Scientist: The target is a bacterial rhodanese-like domain protein: MQNDVLTIARDELRDKLRRHDDFKLVMSLNEWAFQQKHIRGSIHFNTPDDMLRGLRKDEEIIVYCSNVACKASINAYHLLVDNGYTRVRRYADGLSDWEVAGLPLEGNWIKGDVEEQQ

The starting binder is: SMRAVMLSLGDRFVALVQSRMTPEDFRNNAALVKKVLNEFLESLSAEELRAVRTIYYGQAGISSKNFDFFEWALMTYADEETLERLFDKKIN

The two are predicted to dock like this:
Amino acid sequence: MQNDVLTIARDELRDKLRRHDDFKLVMSLNEWAFQQKHIRGSIHFNTPDDMLRGLRKDEEIIVYCSNVACKASINAYHLLVDNGYTRVRRYADGLSDWEVAGLPLEGNWIKGDVEEQQ
Amino acid sequence: SMRAVMLSLGDRFVALVQSRMTPEDFRNNAALVKKVLNEFLESLSAEELRAVRTIYYGQAGISSKNFDFFEWALMTYADEETLERLFDKKIN
């Protein structure tokens, strides 16, 4: 039985990124969190209004945040669907699942100790 | 005001984390971070917990370095069931 939120599994997301599929991968957390660690190829918006202005309604969009319990990606999913975006899925297992799998990450925590001094 | 409470939560949580762990602990020891977060949340007043509930379920409407850090920790490590127990105990 499908829940209210459509999801994408890690391996499918990984394959879409490797193929360079035409979609947007949105980290549904704040700018500080994005700067520390995010999936390579993802983007971030500072406000819900910026997200709605920055995304086309007909493009494929995948939203994620820290882990399956993080409500931020659920909230982003519903905001998009409620505003007429038709191709939205949630990567529910999120950043923690990606990191455990050893897949490509970017950010201040990935660059090493020297950059942490800043 | 709610904004002032949220900013204070950020400042206080950053100070607590800095006093209890190294940056390496914060990045690599999820259990310790979760423990410190839960202790912090359990110490909060009803007014402060109303601010936390607004952050967790909605939109804070503010941004600062320390607040963003607290918000990230809350969304990443908080257990919804534990939060709801705190809300029921002190707010509801």

Colleague: All structures and binding outcomes here are computed by a model, and none is measured.

Scientist: What happens with binder arginine 27 to leucine plus methionine 75 to valine? Arg27 touches the target's Trp109 and forms a salt bridge with its Glu116, while Met75 lies against target Lys71 and Ala72.

Colleague: The modelled interface deteriorates. Leu27 keeps Trp109 but loses the salt bridge, Val75 touches target Cys70 instead, and binder Tyr57 leaves Lys71. Either swap could be responsible.

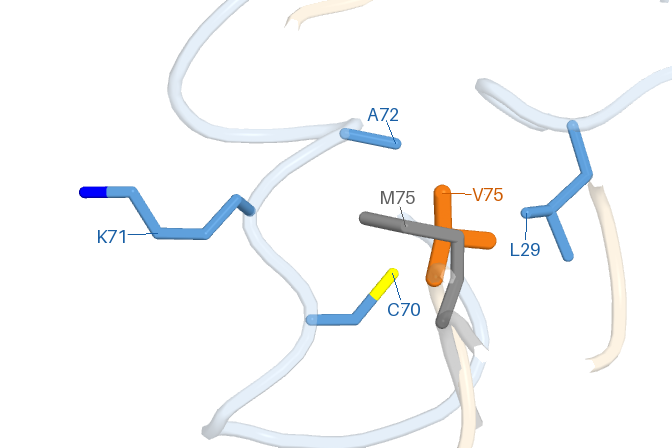
Methionine 75 to valine beside target Leu29, Cys70, Lys71 and Ala72, with the old side chain gray, the new orange and target residues blue. Dashes in these pictures mark polar contacts in a single prediction; only those that persist from model to model count as bonds in the text.

Scientist: And glutamine 59 to tryptophan? This binder loop residue rests on target Pro48.

Colleague: It is predicted to be tolerated. The large ring spans target Asn46, Thr47 and Pro48, but the added contact brings no clear gain, so the start remains the running best.

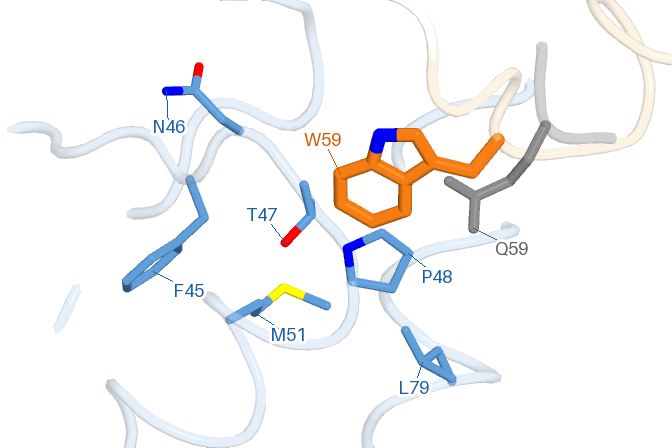
Glutamine 59 to tryptophan near target Asn46, Thr47 and Pro48.

Scientist: What about methionine 75 to glutamine, where binder helix 5 meets target Lys71 and Ala72?

Colleague: Predicted binding holds steady. Gln75 trades those contacts for target Leu29, and binder Tyr57 again leaves Lys71, suggesting that this packing is dispensable.

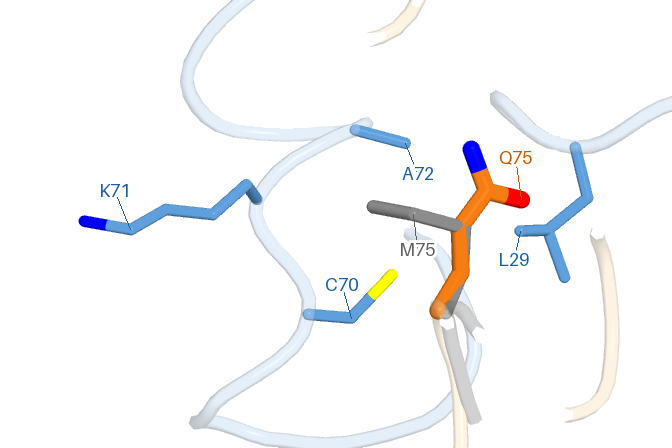
Methionine 75 to glutamine with target Leu29, Cys70, Lys71 and Ala72.

Scientist: Next door, binder Thr76 nestles against target Ser66, hydrogen-bonds to it, and makes a backbone hydrogen bond with target Asn67. How does threonine 76 to aspartate fare?

Colleague: It is predicted to be severely damaging. Asp76 keeps only the Ser66 hydrogen bond. Elsewhere, binder Asp68 and Trp72 lose target Trp32 and Trp109, respectively, while binder Phe26 gains Trp32 and Trp72 gains target Leu29. Threonine's compact, branched shape probably fits this target loop better.

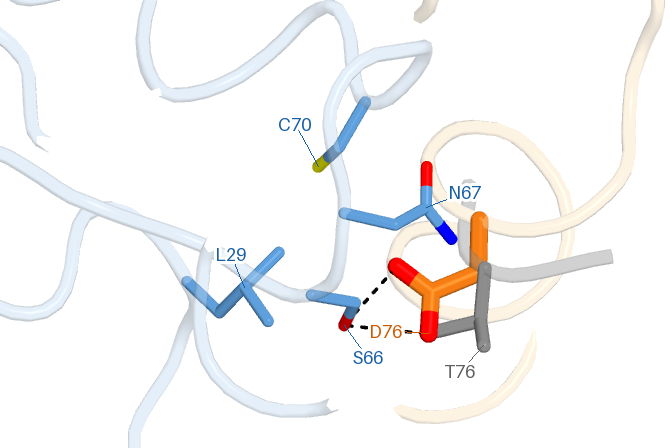
Threonine 76 to aspartate beside target Ser66 and Asn67.

Scientist: Suppose we pair tyrosine 56 to arginine, in binder helix 4, with methionine 75 to asparagine. Both original residues touch target Lys71.

Colleague: The modelled interaction gets weaker. Arg56 still touches Lys71, the binder's Asn75 shifts to target Leu29 and Cys70, and binder Phe26 picks up target Trp32. A positive charge beside lysine may be unfavorable, but the two swaps' effects cannot be separated.

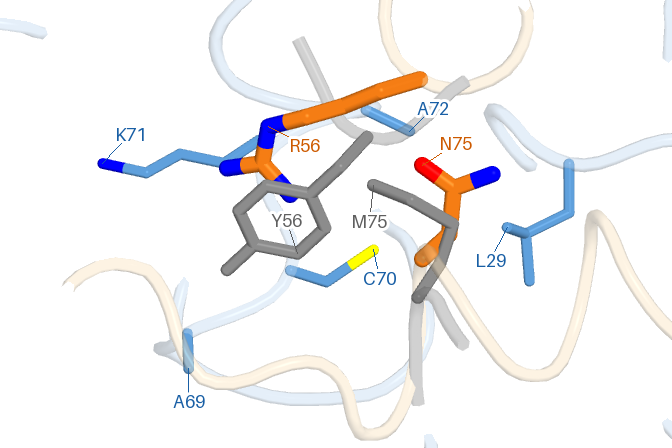
Tyrosine 56 to arginine and methionine 75 to asparagine around target Leu29, Cys70 and Lys71.

Scientist: What does arginine 27 to isoleucine do, where binder helix 2 meets target Trp109 and Glu116?

Colleague: The modelled interface is about as good as before. Ile27 retains only Trp109, so the salt bridge appears to contribute little.

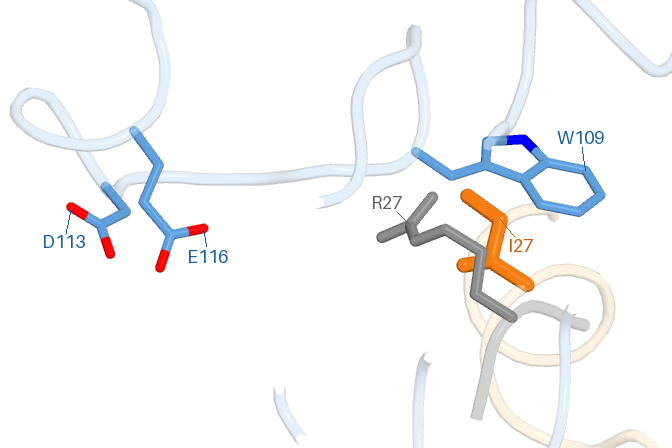
Arginine 27 to isoleucine with target Trp109, Asp113 and Glu116.

Scientist: And threonine 76 to asparagine with glutamate 80 to tyrosine? Binder Thr76 holds target Ser66 and Asn67, and Glu80, in binder helix 6, forms a salt bridge with target Lys71.

Colleague: This mutant is predicted to impair binding greatly. The binder cannot be placed reliably on the target, so there are no new contacts to interpret, and neither swap can be singled out.

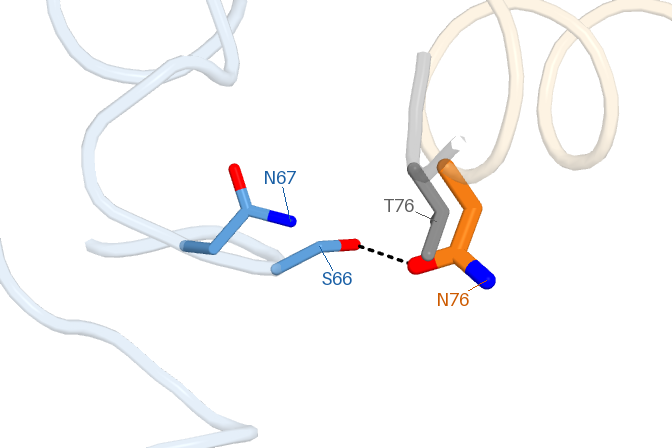
Threonine 76 to asparagine with target Ser66 and Asn67.

Scientist: Arginine 27 to lysine keeps the binder's positive charge near target Trp109 and Glu116. What follows?

Colleague: The swap is predicted to be tolerated. Lys27 touches Trp109 without bridging to Glu116, again suggesting that the charge pair is optional.

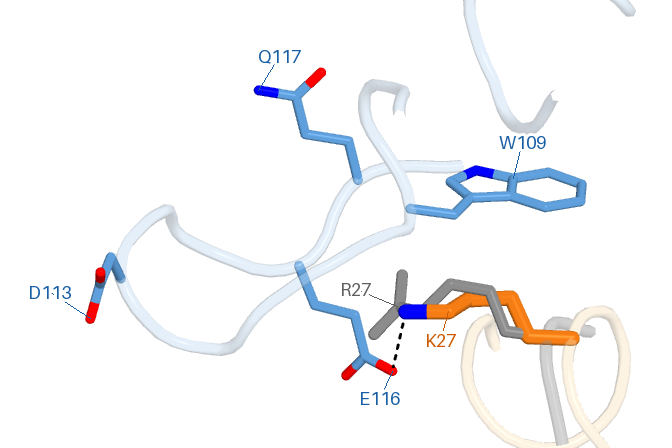
Arginine 27 to lysine near target Trp109 and Glu116.

Scientist: What about glutamine 59 to glycine, removing the binder side chain that rests on target Pro48?

Colleague: Predicted binding hardly moves. Gly59 has no lasting contact with the target, while binder Phe26 gains target Trp32. Gln59 seems to add little here, and the start is still the running best.

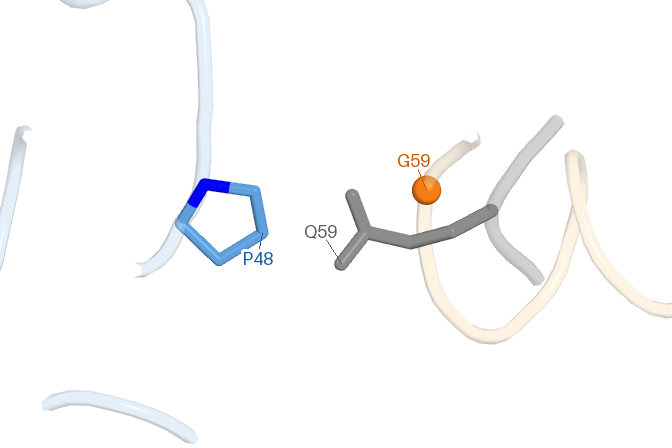
Glutamine 59 to glycine beside target Pro48.

Scientist: Binder Phe26, in helix 2, leans on target Trp109. How does phenylalanine 26 to leucine do?

Colleague: The modelled interface improves, and this mutant becomes the running best. Leu26 touches the same tryptophan, so an aromatic ring seems unnecessary, though the contacts do not explain the gain.

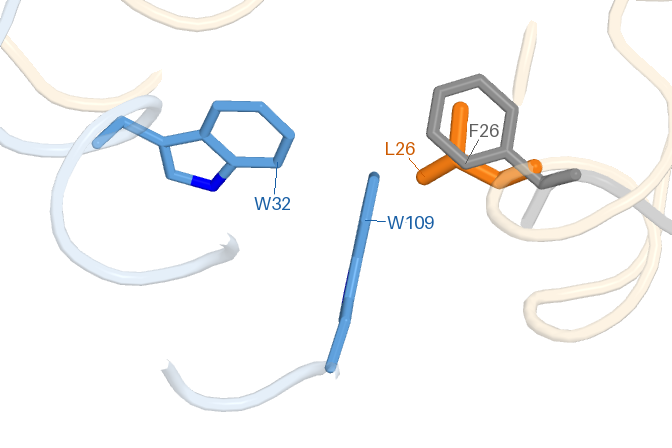
Phenylalanine 26 to leucine with target Trp32 and Trp109.

Scientist: With Leu26 carried forward, binder Met75 touches target Leu29, Lys71 and Ala72. What does methionine 75 to glutamine do now?

Colleague: It is again predicted to be tolerated, and methionine stays. Gln75 keeps only Leu29. Its similar length and flexibility may make it an adequate substitute.

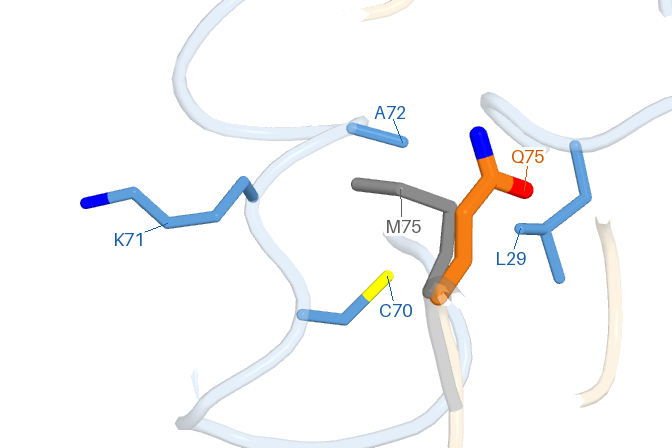
Methionine 75 to glutamine among target Leu29, Cys70, Lys71 and Ala72.

Scientist: And threonine 76 to glutamine, at the binder's contact with target Ser66 and Asn67?

Colleague: The modelled interaction gets much weaker. Gln76 preserves the hydrogen bonds but loses the close fit against Ser66, and binder Met75 loses target Lys71. Since neutral glutamine suffers as aspartate does, shape probably matters here beyond charge or hydrogen bonding.

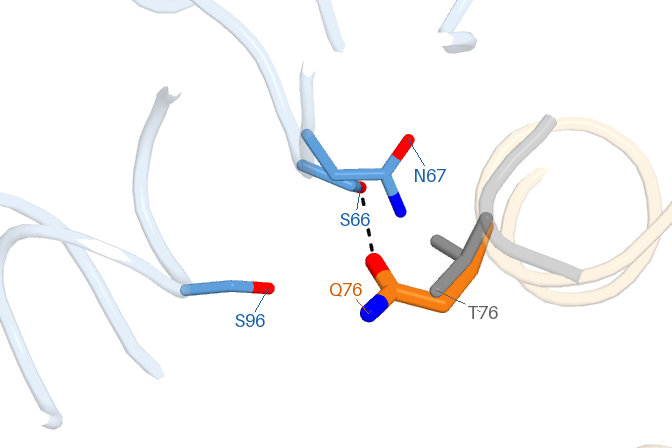
Threonine 76 to glutamine near target Ser66, Asn67 and Ser96.

Scientist: Binder Phe69, in helix 5, sits against target Trp32. What comes of phenylalanine 69 to methionine?

Colleague: That is predicted to be advantageous, and it joins Leu26 in the running best. Met69 has the same partner. A flexible hydrophobic chain may settle better against the ring, though the contacts alone do not show why.

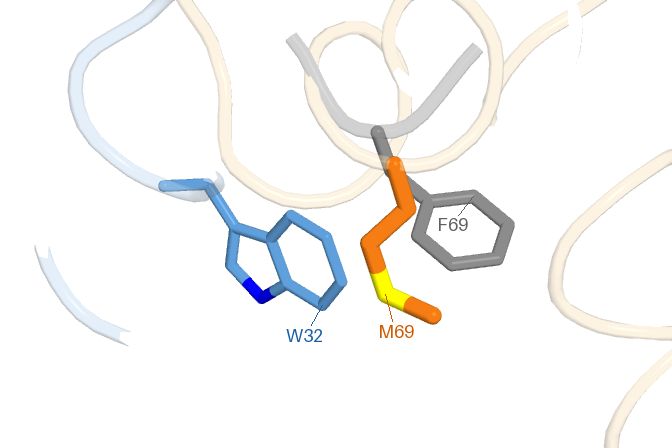
Phenylalanine 69 to methionine beside target Trp32.

Scientist: How about glycine 61 to tyrosine with aspartate 68 to glutamine? Gly61, in a binder loop, has no stable partner. Asp68, in helix 5, touches target Asn30 and Trp32, with hydrogen bonds involving backbone to both.

Colleague: The pair is predicted to improve binding, and both enter the running best. Tyr61 reaches target Pro48, while Gln68 keeps aspartate's contacts. Binder Tyr57 gains a backbone hydrogen bond with target Asn75, and binder Gln59 now bonds to the backbone of target Ser28 and touches target Ala72. A ring against proline may steady the binder loop, but neither swap can take the credit alone.

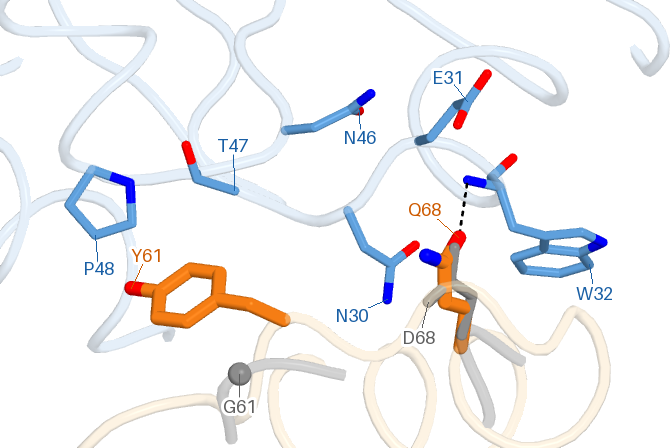
Glycine 61 to tyrosine and aspartate 68 to glutamine with target Asn30, Trp32 and Pro48.

Scientist: What of tyrosine 56 to phenylalanine plus glutamine 59 to methionine? Binder Tyr56 touches target Lys71, and Gln59 has those Ser28 and Ala72 contacts.

Colleague: The modelled interaction is essentially unchanged, so neither is kept. Phe56 retains Lys71, while Met59 gives up the hydrogen bond and lies against target Leu29 and Ala72. The tyrosine hydroxyl looks dispensable, and hydrophobic contact may offset the lost bond.

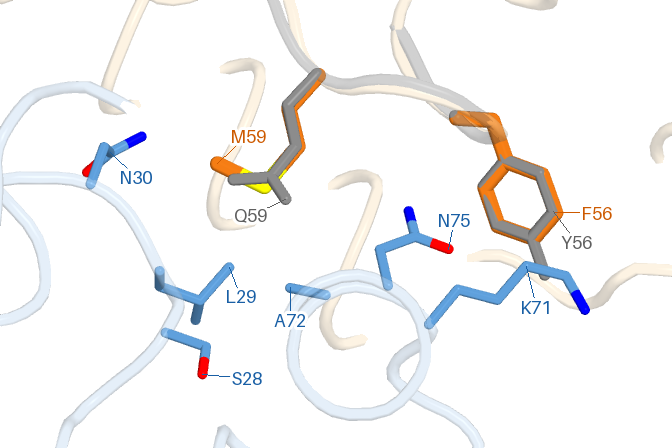
Tyrosine 56 to phenylalanine and glutamine 59 to methionine near target Ser28, Leu29, Lys71 and Ala72.

Scientist: And leucine 26 to phenylalanine, restoring the binder's original residue against target Trp109?

Colleague: It is predicted to be tolerated, with no clear gain, so leucine stays. Phe26 touches target Trp32 as well as Trp109. Leucine's earlier advantage apparently depends on the rest of the binder.

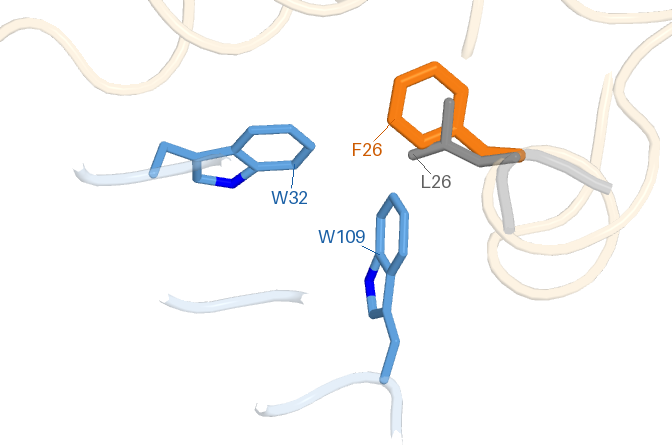
Leucine 26 to phenylalanine with target Trp32 and Trp109.

Scientist: Which design is best overall?

Colleague: The one carrying Leu26, Tyr61, Gln68 and Met69. Its predicted binding is far better than the start's, and its interface is modelled with confidence: SMRAVMLSLGDRFVALVQSRMTPEDLRNNAALVKKVLNEFLESLSAEELRAVRTIYYGQAYISSKNFQMFEWALMTYADEETLERLFDKKIN

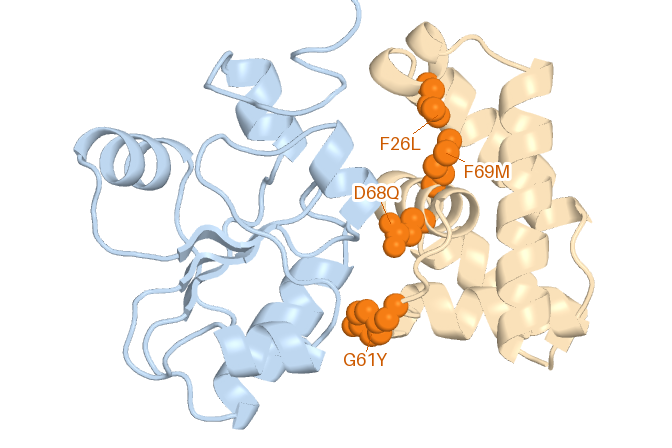
The final complex, with the target pale blue, the binder pale orange and side chains that differ from the start as orange spheres.

Scientist: So what does this target want from a binder?

Colleague: The predictions favor an interface built around binder helix 5, above all a small, branched threonine at 76 against target Ser66 and Asn67. They prefer methionine to phenylalanine at 69, against target Trp32, and favor Gln68, beside target Asn30, together with Tyr61 on target Pro48. Binder Glu71 bonds to Asn30, binder Trp72 touches target Leu29, Trp32, Ala33 and Trp109, and binder Glu80 pairs with target Lys71, though no mutant isolates their contributions.

Other binder positions look more forgiving. Position 26 takes hydrophobic leucine or phenylalanine, 27 needs no salt bridge, 59 accepts very different sizes, and 75 suits a long, flexible methionine or glutamine. The predictions argue most strongly against replacing Thr76. More tentatively, because these occur only in paired swaps, they disfavor shorter side chains at 75 and a positive charge in place of the aromatic ring at 56.